The target is the UPF0178 protein Nther_1836 from Clostridia, or possibly one domain of it.

Target sequence: MKILVDADSCPVKDIVFQVAREYSVKVVVVKDLSHEIDSNYAEVITADQGRDSVDLIIVNNTDKGDIVITQDYGLASLALTKQAIVLHPNGWKFTEENIDGLLLNRHINQQIRQRNGRHTKTPKRKSKDDNNFKNLLKEIIVQMKSS

Starting binder sequence: QRLSLRTMLERYYEALRRGDFDEARRWWLRIMKRLGIEPDPEQFARQEKRMRRYHREYKEYQKLLNQ

The two are predicted to dock like this:
């Protein structure tokens, strides 16, 4: 089990590194040429053909049961095909059920809106969203290690 | 020449949104081939079933909004 991070869309990289180090979980960060990542814990892979190469590298390096961190719905869909656990940085999971509604660009998907309940929230992702993500990531790692 | 993975995904989801499941399946198979993933027909069938239900519900919801 390892954690794969899409560097372009991950505002919680420091949390990922902190939690992964705490539980001794490998982290792979994939970035394009326009980003600079300096980490002494994570393996860093640079894609030289932009965003499409990032998606391809992440999916090709994703195994069943791996954790993928992204807010990109297209990448999330591909990672779910690999049977990975896919987390949004705001502290929730992409699932086959909710991603269909998100990708169909529909505001009327009542199941997804009810589940998220946060469509009217202002962008207040400070400590609450960060704490939600941190707790979810820890919970998943603990569950996977005890299986 | 060769379409980007993101363009292929957009074509796939557009076909799903239209309810053109034959076209959606063709794009899905192309995407699986591009990624080197053995296509699982049951995974596509589950997605098609969810989308057919969604199309039915979406049409009924639009009727309610137009009242």
């Amino acid at each position: 089990m390892k954690i794969l991070v899409d560097a372009d869309s991950c505002p919680v990289k420091d949390i990922v590194f902190q939690v992964a180090r705490e539980y001794s979980v490998k982290v792979v960060v994939v970035k394009d040429l326009s980003h600079e990542i300096d980490s002494n814990y994570a393996e860093v892979i640079t894609a030289d053909q932009g965003r499409d190469s990032v998606d391809l590298i992440i999916v090709n390096n994703t195994d069943k049961g791996d954790i993928v961190i992204t807010q990109d719905y297209g990448l999330a869909s591909l990672a779910l095909t690999k049977q990975a656990i896919v987390l949004h940085p705001n502290g929730w999971k992409f699932t086959e059920e909710n991603i269909d509604g998100l990708l169909l660009n529909r505001h009327i998907n009542q199941q997804i809106r009810q589940r998220n309940g946060r469509h009217t929230k202002t962008p207040k992702r400070k400590s609450k969203d960060d704490n939600n993500f941190k707790n979810l990531l820890k919970e998943i790692i603990v569950q996977m290690k005890s299986s | 020449q060769r379409l980007s993975l993101r363009t292929m995904l957009e074509r796939y989801y557009e076909a799903l949104r239209r309810g053109d499941f034959d076209e959606a399946r063709r794009w899905w198979l192309r995407i699986m081939k591009r990624l080197g993933i053995e296509p699982d027909p049951e995974q596509f069938a589950r997605q098609e079933k969810r989308m057919r239900r969604y199309h039915r519900e979406y049409k009924e919801y639009q009727k309610l909004l137009n009242q």

All structures here are modelled, and every effect on binding comes from a computed interface score rather than an experiment.

What happens when the binder takes Leu9 to Glu, Leu35 to Met and Tyr58 to Leu, one swap in each helix?

Prediction: The variant is about level with the starting design, which remains the current lead. Neither settles reliably on the target, so no contacts can be assigned.

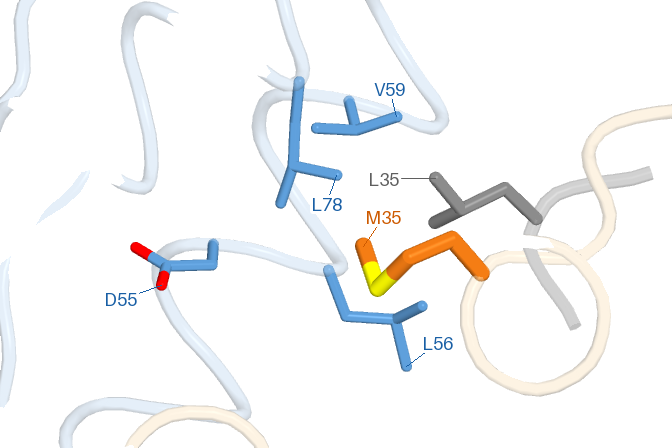
Leu35 to Met is shown with target Asp55, Leu56, Val59 and Leu78, with the old side chain gray, the new one orange and target residues blue. In every panel, a dashed line is a polar contact in that particular model; the text follows the consensus of the predictions, so the two can differ.

How does Tyr58 to Thr, in the binder's third helix, fare alone?

Prediction: The score is essentially unchanged, and the current lead stays. Replacing the aromatic ring with a small polar group leaves the binder's placement uncertain.

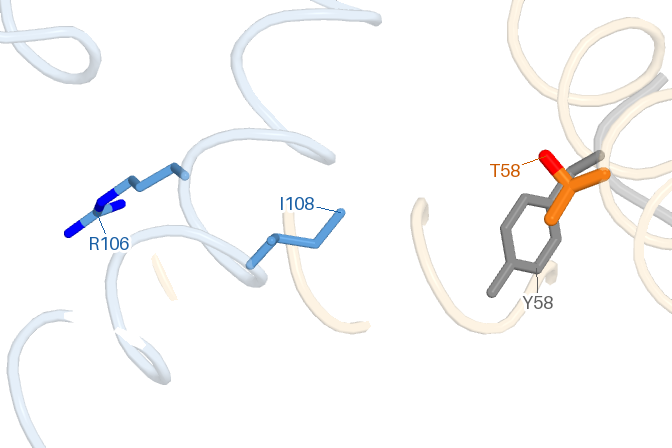
Tyr58 to Thr is shown with target Arg106 and Ile108.

What about Leu16 to Gln in the first helix, Ile37 to Leu in a loop and Arg50 to Lys in the third helix?

Prediction: This variant is inferior by the score. Only the swap at 16 changes polarity much, but without a dependable pose, contacts cannot explain the decline.

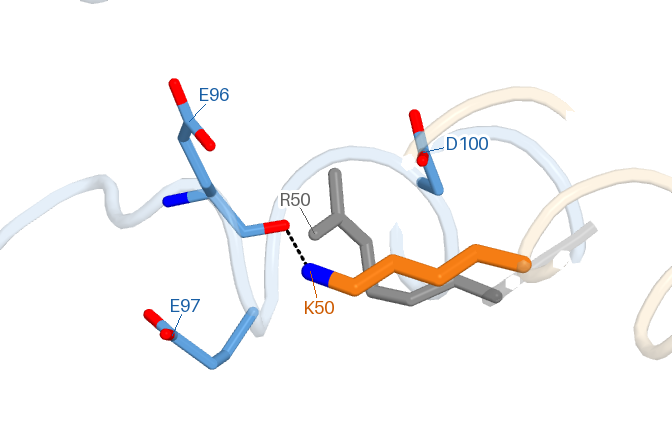
Arg50 to Lys is shown with target Glu96, Glu97 and Asp100.

Suppose the three helices receive Arg17 to Tyr, Leu35 to Glu and Tyr54 to Arg?

Prediction: The score rates the result inferior. Each swap adds or removes a charge, but the docking remains too uncertain to interpret.

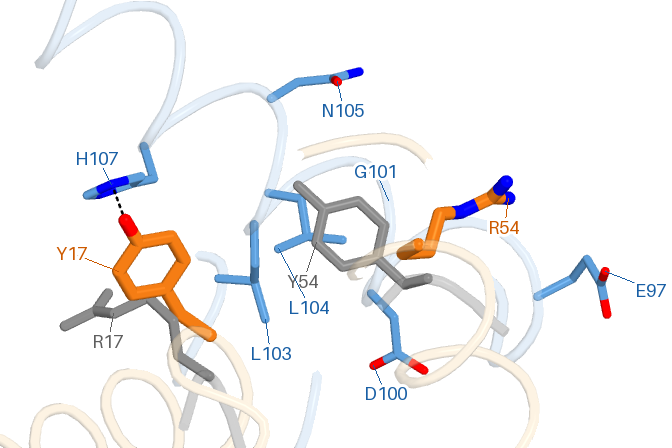
Tyr54 to Arg and Arg17 to Tyr are shown with target Glu97, Asp100, Gly101, Leu103, Leu104, Asn105 and His107.

What comes of pairing Arg50 to Asn with Tyr54 to Met, a turn apart in the third helix?

Prediction: The pair is inferior by the score. The binder gives up a positive charge and an aromatic ring, and still finds no definite position.

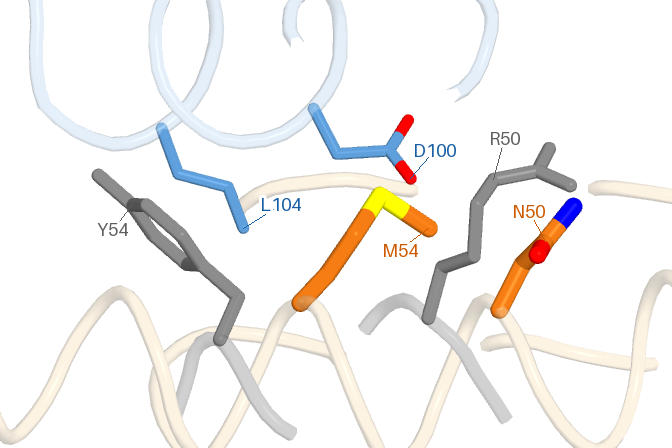
Tyr54 to Met and Arg50 to Asn are shown with target Asp100 and Leu104, the old binder overlaid on the new pose.

And if that helix takes Gln43 to Ala, Arg50 to Met and Tyr54 to Phe?

Prediction: This combination also scores as inferior. It keeps a ring at 54 while removing polar groups, but offers no trustworthy contacts. The starting design is still the current lead.

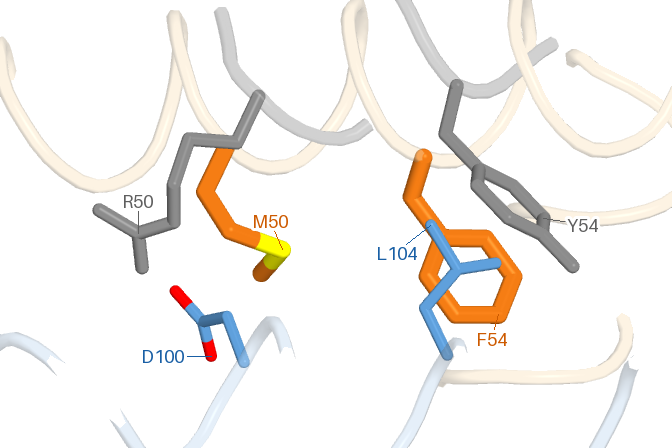
Tyr54 to Phe and Arg50 to Met are shown with target Asp100 and Leu104, the old binder overlaid on the new pose.

What does Tyr12 to Lys do in the first helix?

Prediction: It is superior by the score and becomes the current lead. The model now places the binder on the target, yet Lys12 makes no lasting contact there. Its effect is presumably indirect, perhaps through the arrangement of the binder's helices.

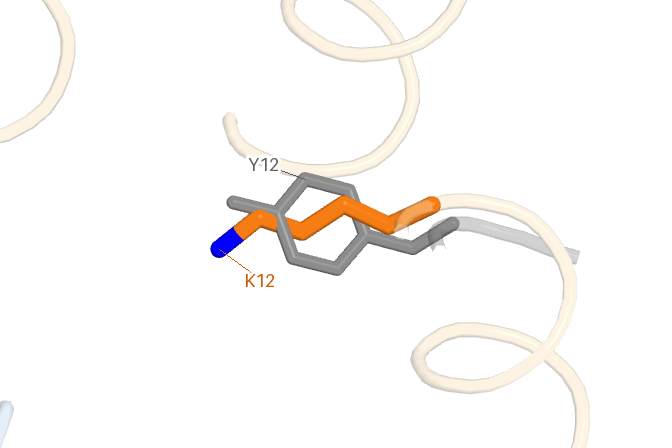
Tyr12 to Lys is shown with no target residue near enough to draw.

With Lys12 in place, how do Leu16 to Ile and Leu35 to Ala, in the first and second helices, compare?

Prediction: The variant is far superior by the score, and both swaps carry forward. Position 16 has no steady target contact with either side chain. Binder Leu35 rested against target Val59, whereas Ala35 hydrogen bonds to target Lys82 through a backbone contact.

Binder Leu5 now covers target Val59, while binder Arg17 and Tyr58 meet target His107 and Leu104, respectively. Binder Arg6 stops packing against target Arg51, and hydrogen bonds from binder Gln47 to target Asp100 and binder Arg50 to the target's Glu96 backbone disappear. The smaller alanine may allow a closer fit, though neither swap is tested alone.

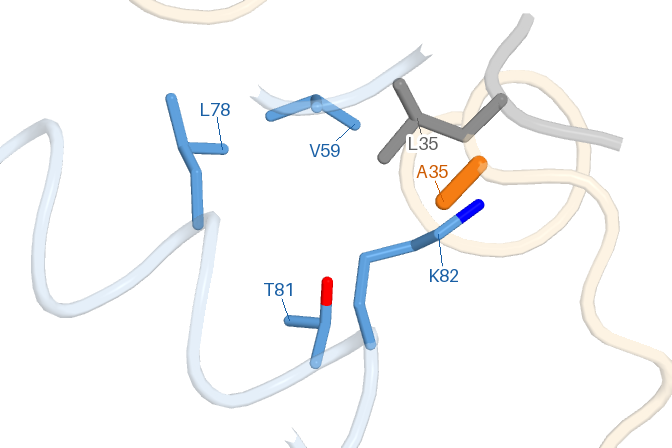
Leu35 to Ala is shown with target Val59, Leu78, Thr81 and Lys82.

What follows from Arg6 to His in the first helix and Leu65 to Tyr near the end of the third?

Prediction: By the score, this is inferior to the current lead. Binder Arg6 forms salt bridges with target Asp55 and Asp72, despite nearby positive charges on target Arg51 and Arg106. Histidine, usually neutral, replaces those bridges with hydrogen bonds, which may be a poor trade. Binder Tyr65 packs against target Ile112 and Arg115, where leucine only brushed target Gln111 and Arg115. Elsewhere, binder Ser4, Leu5 and Gln62 lose hold of target Asp52, Val59 and Gln111, respectively.

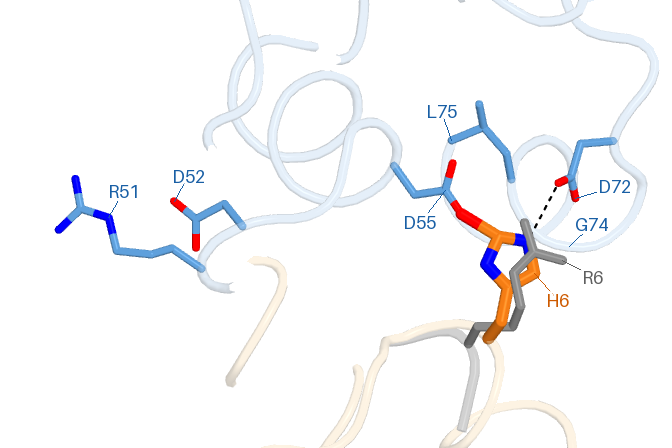
Arg6 to His is shown with target Arg51, Asp52, Asp55, Asp72, Gly74 and Leu75.

How about Arg6 to Asn, Met32 to His and Glu57 to Met, spread across the three helices?

Prediction: The score finds this far inferior. Neutral Asn6 offers a hydrogen bond to target Asp72 in place of the salt bridges. His32 only grazes target Thr81, against which the flexible methionine packed. Met57 gains packing on target Leu104, and binder Ile31 and Arg34 reach target Leu78 and Leu56. These gains apparently fail to offset the losses, which include the contacts with target Val59, Lys82 and Gln111.

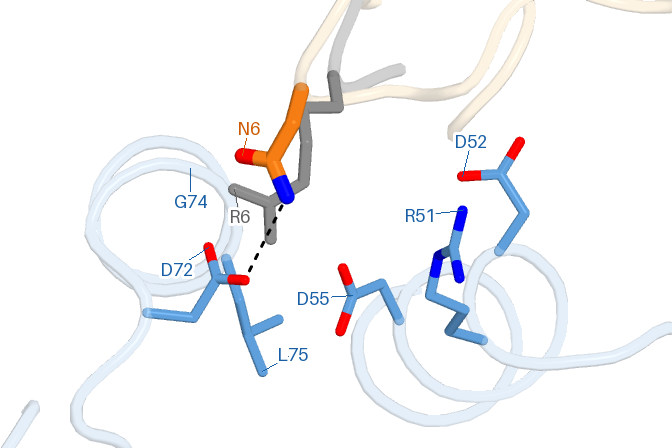
Arg6 to Asn is shown with target Arg51, Asp52, Asp55, Asp72, Gly74 and Leu75.

Where does Tyr13 to His in the first helix, with Arg50 to Gln and Glu57 to Val in the third, leave the design?

Prediction: It is far inferior by the score. The current lead holds target Asp100 with a hydrogen bond from Tyr13 and a salt bridge from Arg50. The shorter His13 keeps only the packing against target Leu103, and uncharged Gln50 scarcely reaches Asp100. Val57 adds packing on target Leu104, but the links to target Asp55, Val59 and Lys82 go. Losing both polar partners of Asp100 is a plausible cause.

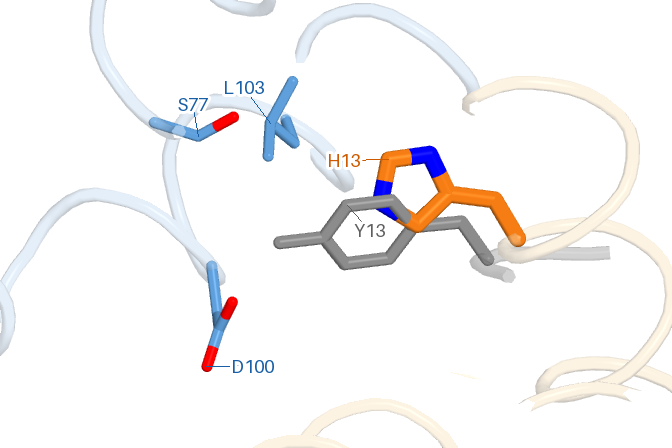
Tyr13 to His is shown with target Ser77, Asp100 and Leu103.

What is the effect of Glu57 to Gln alone, in the third helix?

Prediction: The score hardly moves, and the current lead stands. Both side chains merely skim target Leu104, so the charge here seems to matter little.

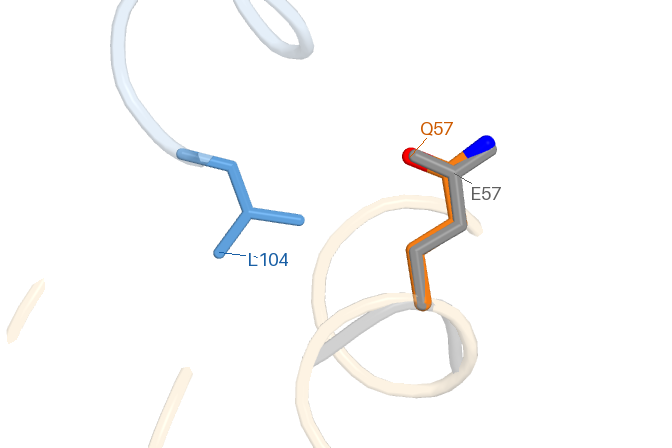
Glu57 to Gln is shown with target Leu104.

What if the three helices carry Arg17 to Met, Met32 to Gln and Gln62 to Asn?

Prediction: A far inferior score results. Met17 keeps arginine's packing against target His107 and adds target Leu104. However, polar Gln32 makes only slight contact with target Thr81, and Asn62, a carbon shorter than glutamine, loses the hydrogen bond to target Gln111. The binder shifts, gaining contacts through Gln43, Arg50 and Tyr54, while its Leu5, Ala35 and Tyr58 part from target Val59, Lys82 and Leu104. No single swap can be blamed.

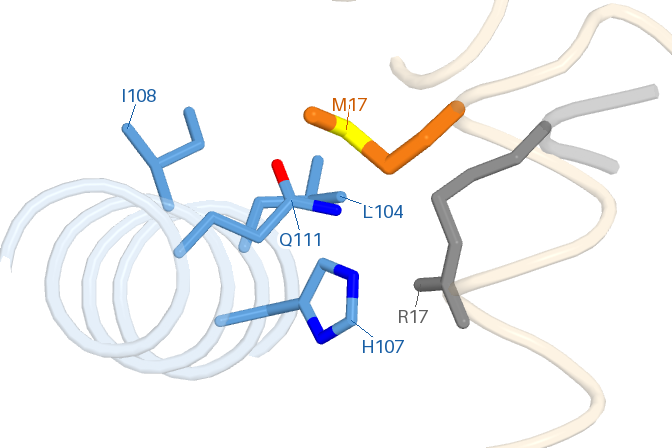
Arg17 to Met is shown with target Leu104, His107, Ile108 and Gln111.

How does the binder respond to Ile16 to Ala in the first helix, Ile37 to Val in the loop and Glu60 to Lys in the third helix?

Prediction: The variant is superior by the score and becomes the current lead. Positions 16 and 60 have no steady target contact before or after, and the smaller Val37 loosens isoleucine's packing against target Thr81 and Lys82. Meanwhile, binder Tyr13 and Arg50 both gain packing on target Asp100. A small resettling may help, but the swapped residues' own contacts do not explain the gain.

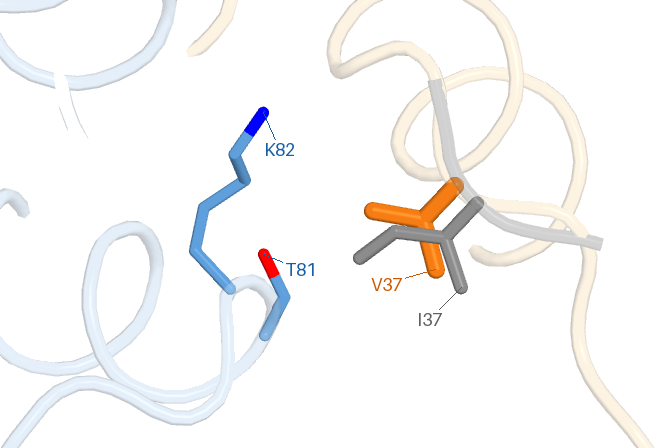
Ile37 to Val is shown with target Thr81 and Lys82.

What does Arg6 to Tyr, in the first helix, do by itself?

Prediction: The swap is inferior by the score. Tyrosine removes the like-charge pairing with target Arg51, but forfeits the salt bridges to target Asp55 and Asp72 and finds no stable partner. Binder Leu5 also leaves target Val59. Together with the histidine and asparagine variants, this suggests that arginine's attraction to the aspartates outweighs the nearby repulsion.

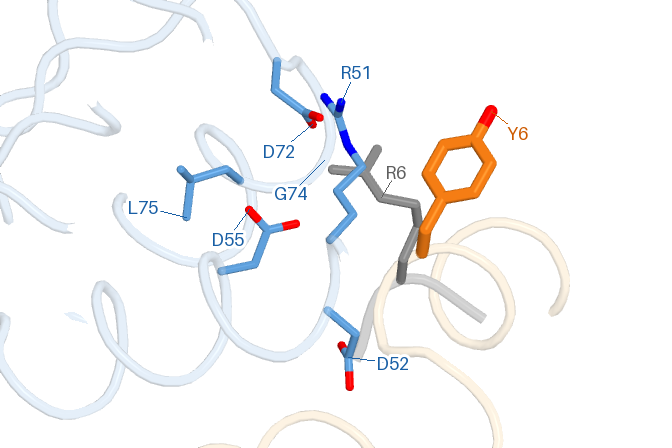
Arg6 to Tyr is shown with target Arg51, Asp52, Asp55, Asp72, Gly74 and Leu75.

What of Leu9 to Met and Arg17 to Pro in the first helix, with Gln43 to His in the third?

Prediction: The score judges this far inferior. Branched Leu9 fits against target Gly74, Ser77 and Leu78, while methionine retains only Gly74. Pro17 packs on target Leu104 and His107, but loses arginine's hydrogen bond to His107 and may distort the helix. Position 43 trades a faint touch on target Gln83 for faint ones on target Thr81 and Glu96. Despite new contacts along the third helix, binder Leu5 and Met32 let go of target Val59 and Thr81.

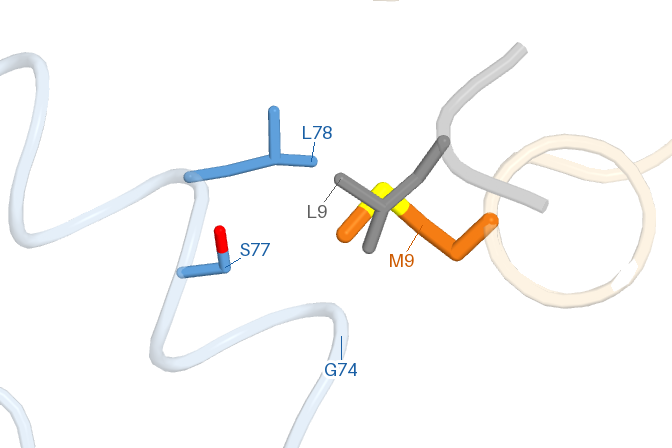
Leu9 to Met is shown with target Gly74, Ser77 and Leu78.

The best design overall carries Tyr12 to Lys, Leu16 to Ala (by way of Ile), Leu35 to Ala, Ile37 to Val and Glu60 to Lys. It is far superior to the start by the score, with a confidently predicted interface.

Final binder sequence: QRLSLRTMLERKYEAARRGDFDEARRWWLRIMKRAGVEPDPEQFARQEKRMRRYHREYKKYQKLLNQ

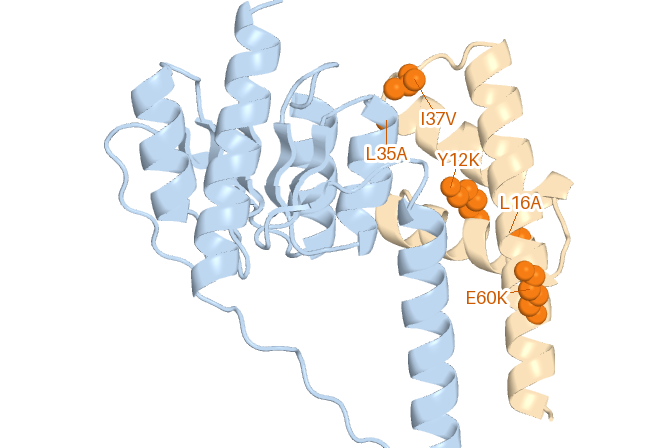
The final complex is shown with the target pale blue, the binder pale orange and side chains that differ from the start as orange spheres.

For this target, the predictions favor arginine at binder position 6 to pair with target Asp55 and Asp72, flanked by leucines: Leu5 against target Leu56, Val59 and Leu78, and Leu9 against target Gly74, Ser77 and Leu78. They favor binder Tyr13 and Arg50 as polar partners for target Asp100, and the modelled interface adds a salt bridge from binder Arg46 to target Glu96.

Binder Tyr54, Tyr58 and Tyr61 spread aromatic rings over the patch around target Leu104 and Ile108, with Leu65 on target Ile112. Long side chains at binder 17 and 62 hydrogen bond to target His107 and Gln111, while Met32 and a small Ala35 meet target Thr81 and Lys82. Most of these preferences rest on combined swaps or modelled contacts alone.

The predictions argue against neutral residues at 6, stripping Asp100 of its partners, and adding local packing at the cost of established contacts, notably that of Leu5 with target Val59. They also favor looking beyond the interface, since every superior variant includes a swap at a position with no steady target contact.